# Tuning a minibinder against a Mucilaginibacter DUF4468 protein

Our target is the DUF4468 domain-containing protein from Mucilaginibacter.

Target sequence: MKRIIGIIIFAACLSIKASAQTFDVPVNYRFDKQTNYHLYEQDIVKAADWLQKTHWGTETKKTEAITQFVLKWAQGVPYITVELKPAIMDLADANPQLGFIYMAQYCKYAIQHPDNFNTVDANVDALKAVIAKYQAEPTHKRDTQVERLIEIEKANQLDEWIKNDFTL

Starting binder: DEAQEALDEEEIFHYELLLEILEELIEETEPGGEENEAYKRNYARFKAKAEFLKRRVAAARAAR

A model of the two together, with the target as the first chain:
């Protein structure tokens, strides 16, 4: 008996390159205690990628909608705890979008590491994304806390900073 | 009157969302049964941050 089901695999390779650039928020999404949050995980990953790549001020209404989508998912999801500690809030003082870059990238990491999640590694990954976003944005406002974090990353000491200053 | 940097709509939106999150965090860290000094420190820091953000948003809205 021949199985033809394997034909589906051939198309997957062609779609990867376009997904981050064309993301749109799902129509009429709703996040409450009855929602199956797993159904939106790929949308959250795409949202995180879109927010990371899209320059501030160039797609303001869409940026606001995607940011709110990520926030509402992250607030409701029962299997991921995103903790915005004071040290993270400080990184958003001059550039408020950075708080949501952290949130989105933390959620993306958690979605992509369901069986081997490590909180320190998740924070290293999210903070690298915050630094990268700050540096990539031509309109960023200078923030001495972010500039200091850049030097910590260059010294390969983000994990130590997370353990000492972030938790304190 | 401080030398306030001009904030665009996108920045104001994100500051307002951060403030909403911060008010939730303040409520969650309120010390009436807290276990350690980190929780007490976080509560004080969140309250200070909330005052900072409220002033930044209020100044930006008054300038518009």
């Amino acid at each position: 008996m021949k199985r033809i089901i394997g034909i589906i695999i051939f198309a997957a390779c062609l779609s990867i390159k376009a997904s981050a650039q064309t993301f749109d928020v799902p129509v009429n999404y709703r996040f409450d205690k009855q929602t199956n949050y797993h159904l939106y995980e790929q949308d959250i990953v795409k949202a995180a990628d879109w927010l990371q790549k899209t320059h501030w001020g160039t797609e303001t209404k869409k940026t606001e909608a995607i940011t709110q989508f990520v926030l509402k998912w992250a607030q409701g999801v029962p299997y991921i705890t995103v903790e915005l500690k004071p040290a993270i809030m400080d990184l958003a003082d001059a550039n408020p979008q950075l708080g949501f870059i952290y949130m989105a990238q933390y959620c993306k990491y958690a979605i992509q590491h369901p069986d081997n999640f490590n909180t320190v590694d998740a924070n290293v990954d999210a903070l690298k994304a915050v630094i990268a976003k700050y540096q990539a944005e031509p309109t960023h406002k200078r923030d001495t806390q972010v500039e200091r974090l850049i030097e910590i990353e260059k010294a390969n000491q983000l994990d130590e900073w997370i353990k000492n200053d972030f938790t304190l | 009157d401080e030398a306030q940097e001009a904030l665009d709509e996108e920045e104001i939106f994100h500051y307002e969302l951060l403030l909403e999150i911060l008010e939730e965090l303040i409520e969650e860290t309120e010390p009436g049964g807290e276990e350690n000094e980190a929780y007490k420190r976080n509560y004080a820091r969140f309250k200070a941050k909330a005052e900072f953000l409220k002033r930044r948003v209020a100044a930006a809205r008054a300038a518009r």

Every structure and binding effect we discuss is predicted by computer rather than measured.

## 1. Binder positions 13 and 42

The predicted affinity of the p.Phe13Tyr/p.Asn42Leu variant, set against the starting design, comes out about even. On the binder's first helix, tyrosine rests against target Glu64 as phenylalanine does. On the second helix, leucine takes over asparagine's contact with target Pro86. The partners are unchanged, and the starting design stays as the running best.

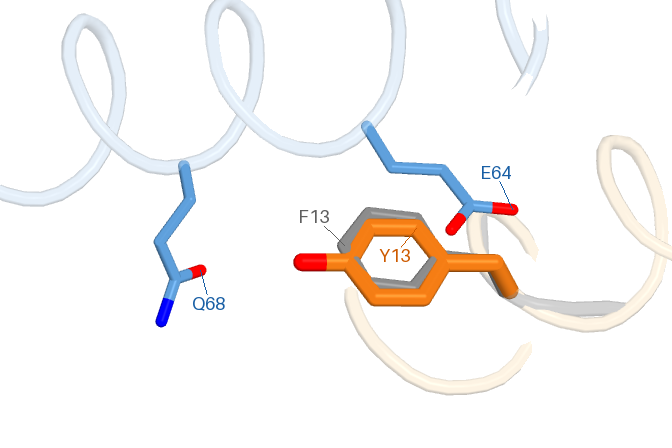
Here is p.Phe13Tyr near target Glu64 and Gln68, with the old side chain gray, the new one orange and the target's residues blue. Each close-up shows one of several predicted models, with close polar atoms joined by dashes; the discussion ignores those that don't recur across predictions.

## 2. Binder positions 14, 25 and 41

Introduced into this binder, p.His14Gln/p.Leu25Phe/p.Arg41Val is a large setback for predicted binding. Look at His14: it hydrogen-bonds to target Thr67 and nestles against Pro96, Gln97 and Phe100. Glutamine manages only a hydrogen bond to Gln97. The binder docks differently, with Phe25 reaching target Leu71, Lys72 and Gln75, while position 41 stays off the interface. Losing the histidine ring may be the cause, but we cannot separate the substitutions.

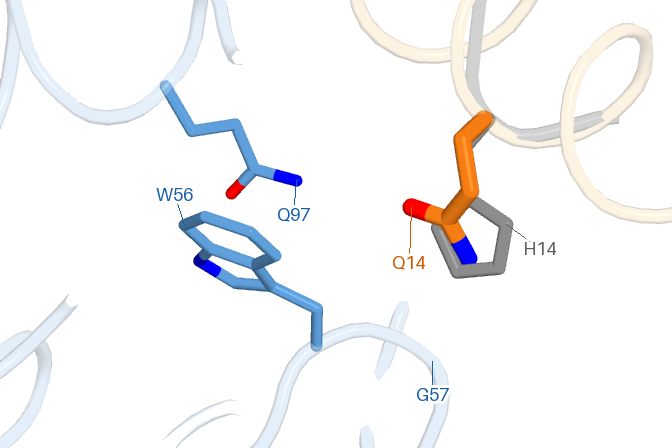
We see p.His14Gln with target Trp56, Gly57 and Gln97, the old binder laid onto the new pose.

## 3. Binder positions 9 and 11

Following p.Glu9Tyr/p.Glu11Asp, the modelled complex is about equally stable. Tyrosine removes a negative charge close to target Glu64 and leans on Thr60. Asp11, though shorter than glutamate, keeps the salt bridge to target Lys141 and the contact with Pro96. Nearby gains and losses may cancel, and we keep the running best.

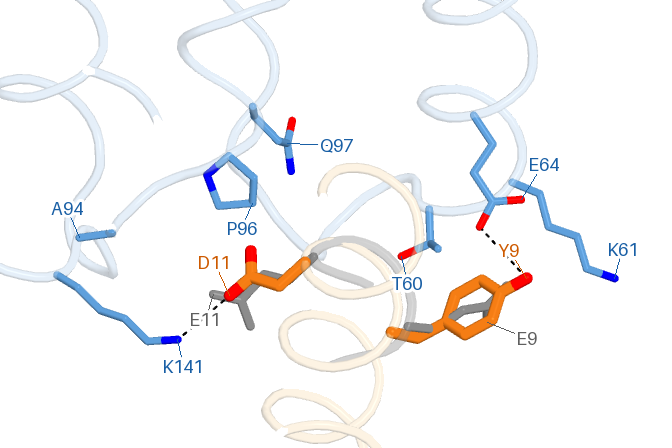
This is p.Glu9Tyr/p.Glu11Asp among target Thr60, Glu64, Pro96 and Lys141.

## 4. Binder positions 21 and 52

So, the p.Ile21Leu/p.Phe52Arg variant versus the running best: they are predicted to bind about the same. Leucine covers the same hydrophobic target patch as isoleucine, formed by Leu71, Leu84 and Phe100, and adds Met103. Arg52 gives up phenylalanine's contact with target Asp93 and, despite its opposite charge, forms no lasting salt bridge there. Neither substitution is retained.

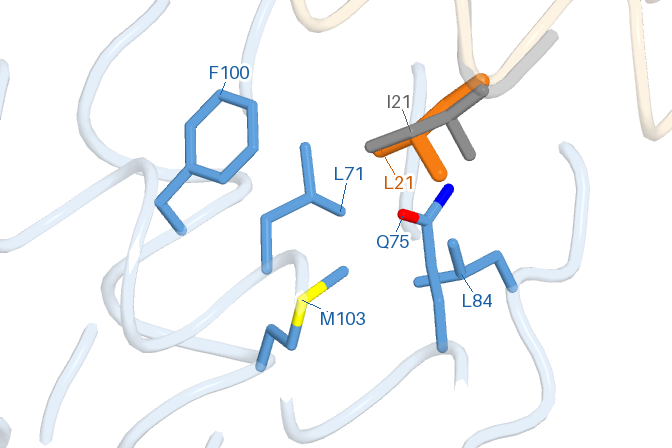
Here p.Ile21Leu faces target Leu71, Leu84, Phe100 and Met103.

## 5. Binder positions 11, 45 and 46

Computed for p.Glu11Met/p.Arg45Tyr/p.Phe46Val: much weaker binding to the target. Met11 and Tyr45 still find surfaces to lie against, but the salt bridges to target Lys141 and Asp90 are gone. Valine, much smaller than phenylalanine, loses target Lys85 and Pro86. The binder shifts, and its Glu10 lets go of target Trp56, Gly57 and Thr60. The damage seems to spread well beyond the substituted sites.

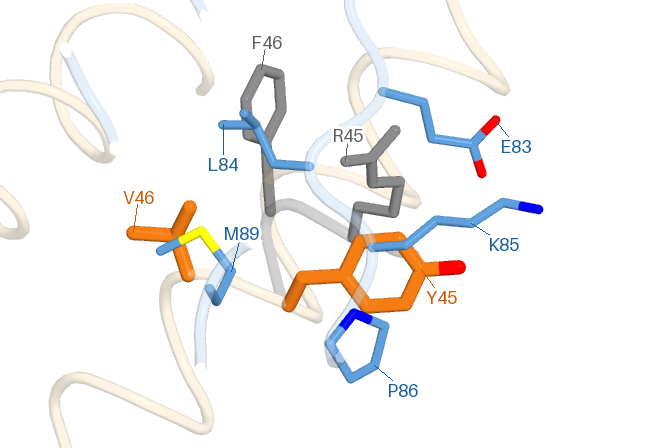
We see p.Arg45Tyr/p.Phe46Val by target Leu84, Lys85 and Pro86, the old binder laid onto the new pose.

## 6. Binder positions 7, 9 and 15

Versus the running best, p.Leu7Glu/p.Glu9Asp/p.Tyr15Arg is predicted to bind about equally well. Glu7 gains a hydrogen bond to target Thr139, and Asp9 only grazes Glu64. Arg15 preserves tyrosine's hydrogen bond to the backbone of target Asp93 and its contact with Pro96. That suggests a long hydrogen-bond donor can stand in for the ring. The running best is unchanged.

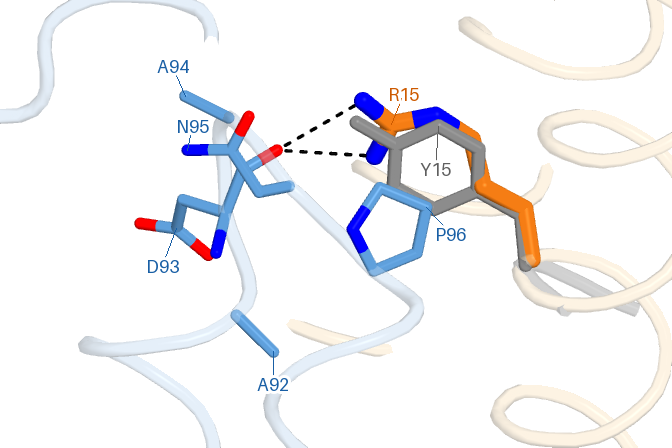
This is p.Tyr15Arg beside target Asp93 and Pro96.

## 7. Binder positions 10 and 15

The predicted affinity of the p.Glu10Asp/p.Tyr15Gln variant, set against the running best, comes out behind. Glu10 hydrogen-bonds to target Thr60, Gln97 and the Gly57 backbone. Aspartate, one carbon shorter, loses those bonds and puts its charge near target Glu64. Gln15 still touches target Pro96 but misses the Asp93 backbone, and binder His14 comes away from target Thr67. Reach may matter at both substituted positions.

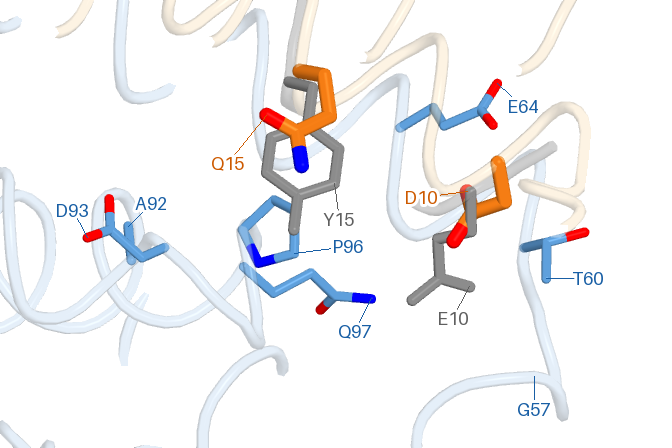
Here is p.Glu10Asp/p.Tyr15Gln with target Gly57, Thr60, Glu64, Asp93, Pro96 and Gln97.

## 8. Binder positions 18, 22 and 45

Introduced into this binder, p.Leu18Tyr/p.Leu22Asn/p.Arg45Ile is a setback for predicted binding. Tyr18 keeps leucine's contacts with target Pro96 and Phe100, trades Met89 for Ala92, and hydrogen-bonds to the Gly99 backbone. Asn22 puts a polar amide where leucine meets the target's oily Met89, and Ile45 cannot form arginine's salt bridge to Asp90. Those costs might outweigh the new bond, though this step cannot apportion them.

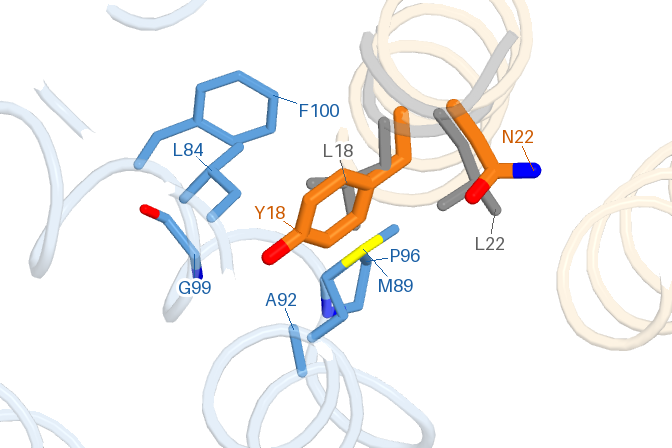
We see p.Leu18Tyr/p.Leu22Asn against target Met89, Ala92, Pro96, Gly99 and Phe100.

## 9. Binder positions 14, 15 and 17

Following p.His14Asn/p.Tyr15Ser/p.Leu17Phe, the modelled complex is less stable. The smaller Asn14 and Ser15 make no lasting contact, so the hydrogen bonds to target Thr67 and Asp93 disappear. The binder sits in a different orientation, with Phe17 against target Thr60, Thr63 and Glu64 in place of leucine's partners, Leu71 and Phe100. This stretch of the first helix probably helps set the binder's placement.

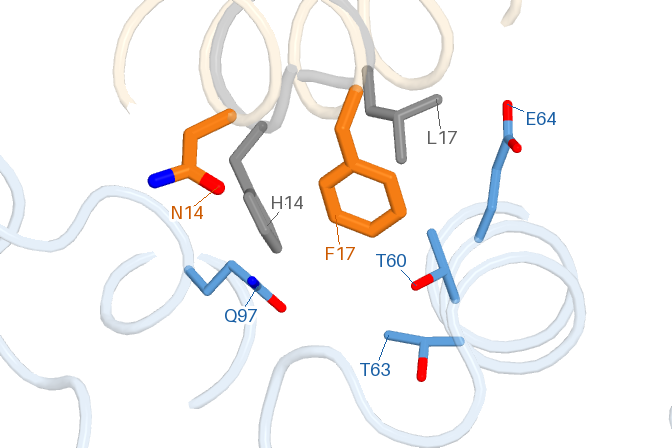
This is p.His14Asn/p.Leu17Phe near target Thr60, Thr63 and Glu64, the old binder laid onto the new pose.

## 10. Binder positions 10, 17 and 45

So, the p.Glu10Arg/p.Leu17Gln/p.Arg45Met variant versus the running best: the variant is predicted to bind more weakly. Arginine reverses the charge at position 10 and holds none of glutamate's partners. With the binder repositioned, polar Gln17 leaves the target's Leu71 and Phe100 for Thr60, and Met45 moves from Pro86 and Asp90 to Met89. Plausibly, we have removed a polar anchor and a hydrophobic one together.

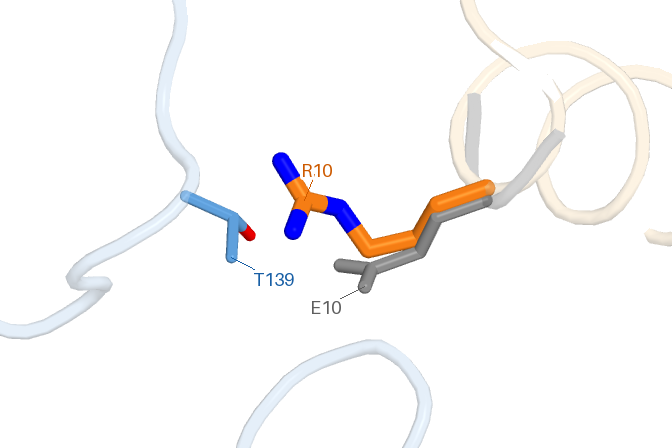
Here is p.Glu10Arg with target Thr139, the old binder laid onto the new pose.

## 11. Binder positions 25 and 56

Computed for p.Leu25Lys/p.Arg56Phe: essentially unaltered binding to the target. Both original residues sit on the fringe, Leu25 brushing target Leu84 and Arg56 brushing Asp93. Phe56 makes no lasting contact, while Lys25 forms a salt bridge with target Glu83. An exposed ion pair competes with water, which may explain the lack of gain. We stay with the running best.

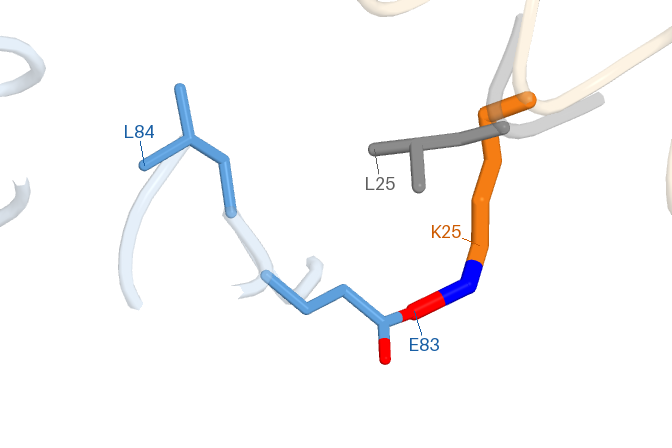
We see p.Leu25Lys next to target Glu83 and Leu84.

## 12. Binder positions 45 and 49

Versus the running best, p.Arg45Phe/p.Lys49His is predicted to bind far worse. Notice the charges. The binder's Arg45 pairs with target Asp90, and its Lys49 with Asp90 and Asp93. Those salt bridges vanish and the binder settles elsewhere, with Phe45 on target Leu84 and Met89, and His49 on Phe100. This acidic patch appears to want a positive partner.

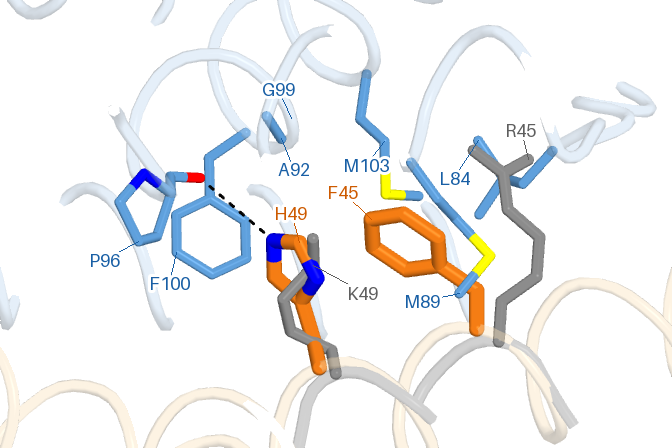
This is p.Arg45Phe/p.Lys49His by target Leu84, Met89 and Phe100, the old binder laid onto the new pose.

## 13. Binder positions 10, 46 and 49

The predicted affinity of the p.Glu10Trp/p.Phe46Tyr/p.Lys49Tyr variant, set against the running best, comes out far behind. Trp10 covers much the same target surface as glutamate but makes none of its hydrogen bonds. Tyr46 keeps target Pro86 and swaps Lys85 for Met89. Tyr49 bonds to the Met89 backbone, giving up the salt bridges to Asp90 and Asp93. Aromatic bulk seems a poor replacement for well-matched polar contacts.

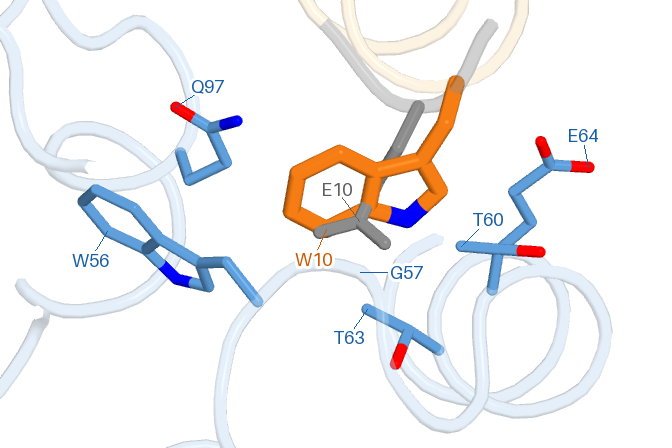
Here p.Glu10Trp lies among target Trp56, Thr60, Thr63, Glu64 and Gln97.

## 14. Binder positions 11 and 45

Introduced into this binder, p.Glu11Asp/p.Arg45Pro is a roughly neutral change for predicted binding, and is not kept. Asp11 again holds target Lys141 and Pro96. Proline touches target Pro86 but loses arginine's salt bridge to Asp90, and we would normally expect it to strain a helix. That bridge therefore looks dispensable, which points toward binder Lys49 as the more important charge in step 12.

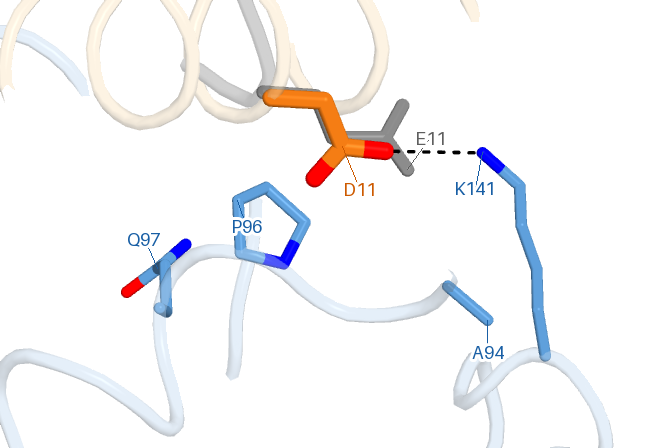
We see p.Glu11Asp with target Pro96 and Lys141.

## 15. Binder positions 13, 17 and 18

Following p.Phe13Met/p.Leu17Phe/p.Leu18Gln, the modelled complex is much less stable. The binder's Leu17 and Leu18 both lie against target Phe100, and neither replacement does. In a new docking arrangement, Phe17 meets target Thr60, Gln18 touches Pro96 and bonds to the Gln97 backbone, and Met13 loses Glu64. Uncovering the target's hydrophobic patch is a likely cost.

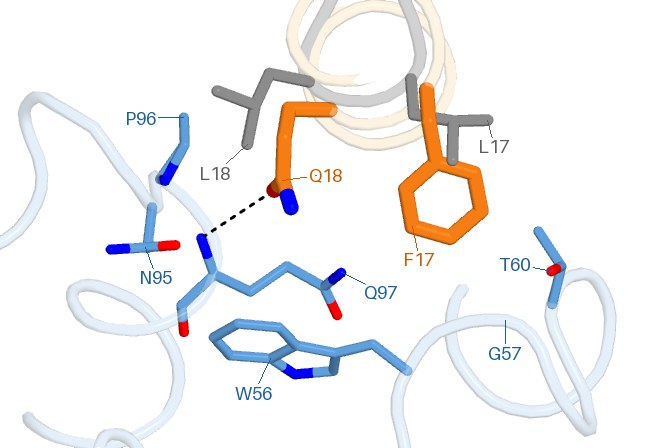
This is p.Leu17Phe/p.Leu18Gln near target Thr60, Pro96 and Gln97, the old binder laid onto the new pose.

## 16. Binder positions 21, 35 and 42

So, the p.Ile21Val/p.Glu35Asp/p.Asn42Met variant versus the running best: the variant is predicted to bind tighter. Valine keeps target Leu71 but loses isoleucine's contacts with Leu84 and Phe100. Position 35 has no lasting contact either way, and Met42 touches target Pro86 as asparagine does. Methionine may suit that nonpolar ring, but the contacts do not really explain the gain. We carry all three substitutions forward as the new running best.

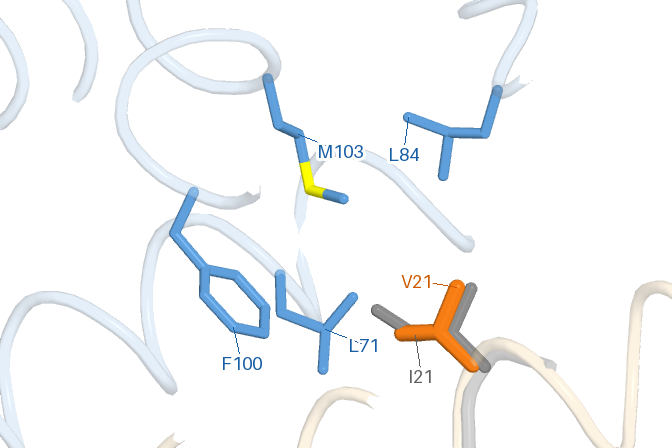
Here is p.Ile21Val with target Leu71, Leu84, Phe100 and Met103.

## 17. Binder positions 9 and 18

Computed for p.Glu9Leu/p.Leu18Tyr: tighter binding to the target. Leu9 gives up a salt bridge that glutamate now makes to target Lys61, but also removes the like charge beside Glu64. Tyr18 keeps leucine's partners, target Met89, Pro96 and Phe100, adds Ala92, and hydrogen-bonds to the backbone of Pro96 and Gly99. Its ring suits a hydrophobic surface, while its hydroxyl reaches the polar backbone.

Remember this tyrosine from step 8? Here it has different companions and Leu22 is intact, so context probably matters. Both substitutions join the running best.

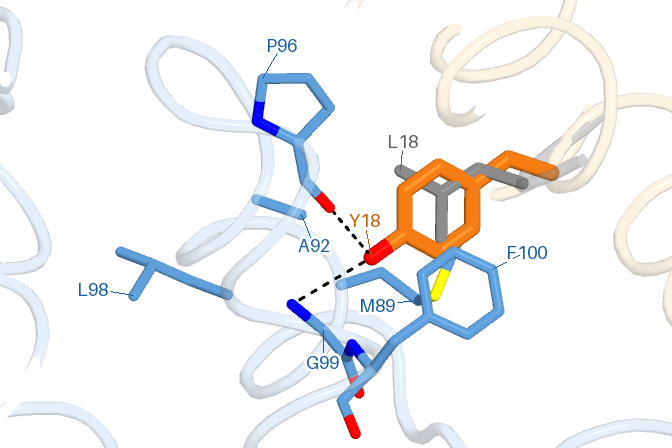
We see p.Leu18Tyr among target Met89, Ala92, Pro96, Gly99 and Phe100.

## 18. Binder positions 4 and 18

Versus the running best, p.Gln4Glu/p.Tyr18Leu is predicted to bind worse. Position 4 stays clear of the target with either residue. Leu18 retains target Pro96 and Phe100 but loses Met89, Ala92 and the backbone hydrogen bonds. The binder shifts, and its Ala6 and Leu7 release target Thr60, Trp56 and Gly57. This supports a real role for Tyr18, although the added charge could contribute. We keep neither substitution.

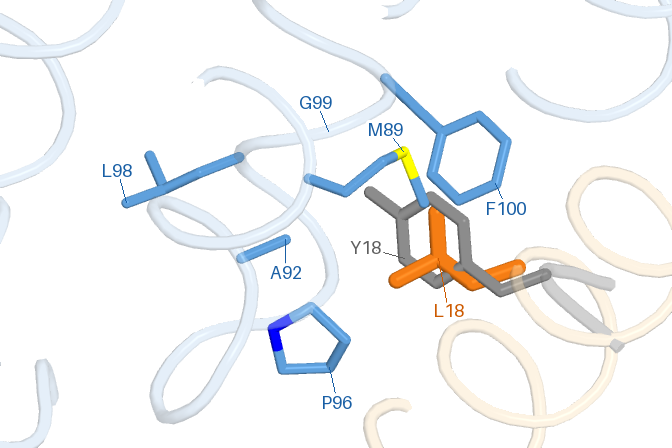
This is p.Tyr18Leu with target Met89, Ala92, Pro96, Gly99 and Phe100.

## What this target wants

Our overall best comes from step 17. It carries p.Glu9Leu/p.Leu18Tyr/p.Ile21Val/p.Glu35Asp/p.Asn42Met and is predicted to bind far better than the start, with a confidently modelled interface.

Final binder: DEAQEALDLEEIFHYELYLEVLEELIEETEPGGEDNEAYKRMYARFKAKAEFLKRRVAAARAAR

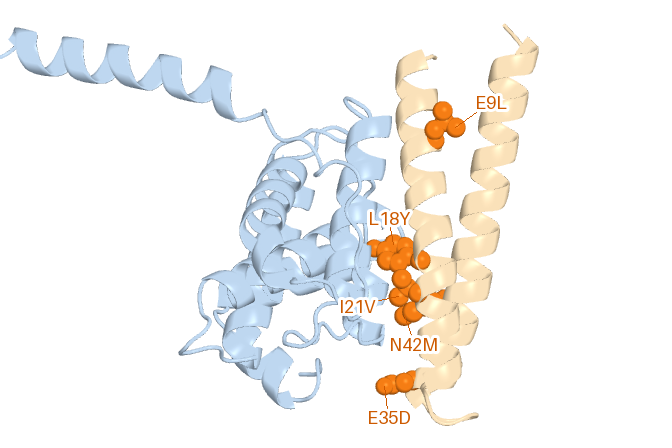
Here is the whole final complex, target pale blue and binder pale orange, with side chains that differ from the start as orange spheres.

Most of these lessons are inferred from combined substitutions. On the binder's first helix, the predictions favor glutamate at 10 for hydrogen bonds to target Gly57, Thr60 and Gln97, and histidine at 14 for Thr67. They favor an acid at 11 opposite target Lys141, and a long donor at 15 for the Asp93 backbone. The target's hydrophobic patch around Leu71, Met89, Pro96 and Phe100 is best served by leucine at 17 and 22, an aliphatic residue at 21, and especially tyrosine at 18.

On the second helix, the predictions favor lysine at 49 facing target Asp93. Met42 lies across target Pro86, Met89 and Asp90 in the final model, though its own contribution is uncertain.

What should we avoid? The predictions disfavor replacing binder Glu10, His14 or Lys49, shortening position 15, and putting polar amides on the hydrophobic patch. A new contact seldom seems to pay when it costs one of those anchors.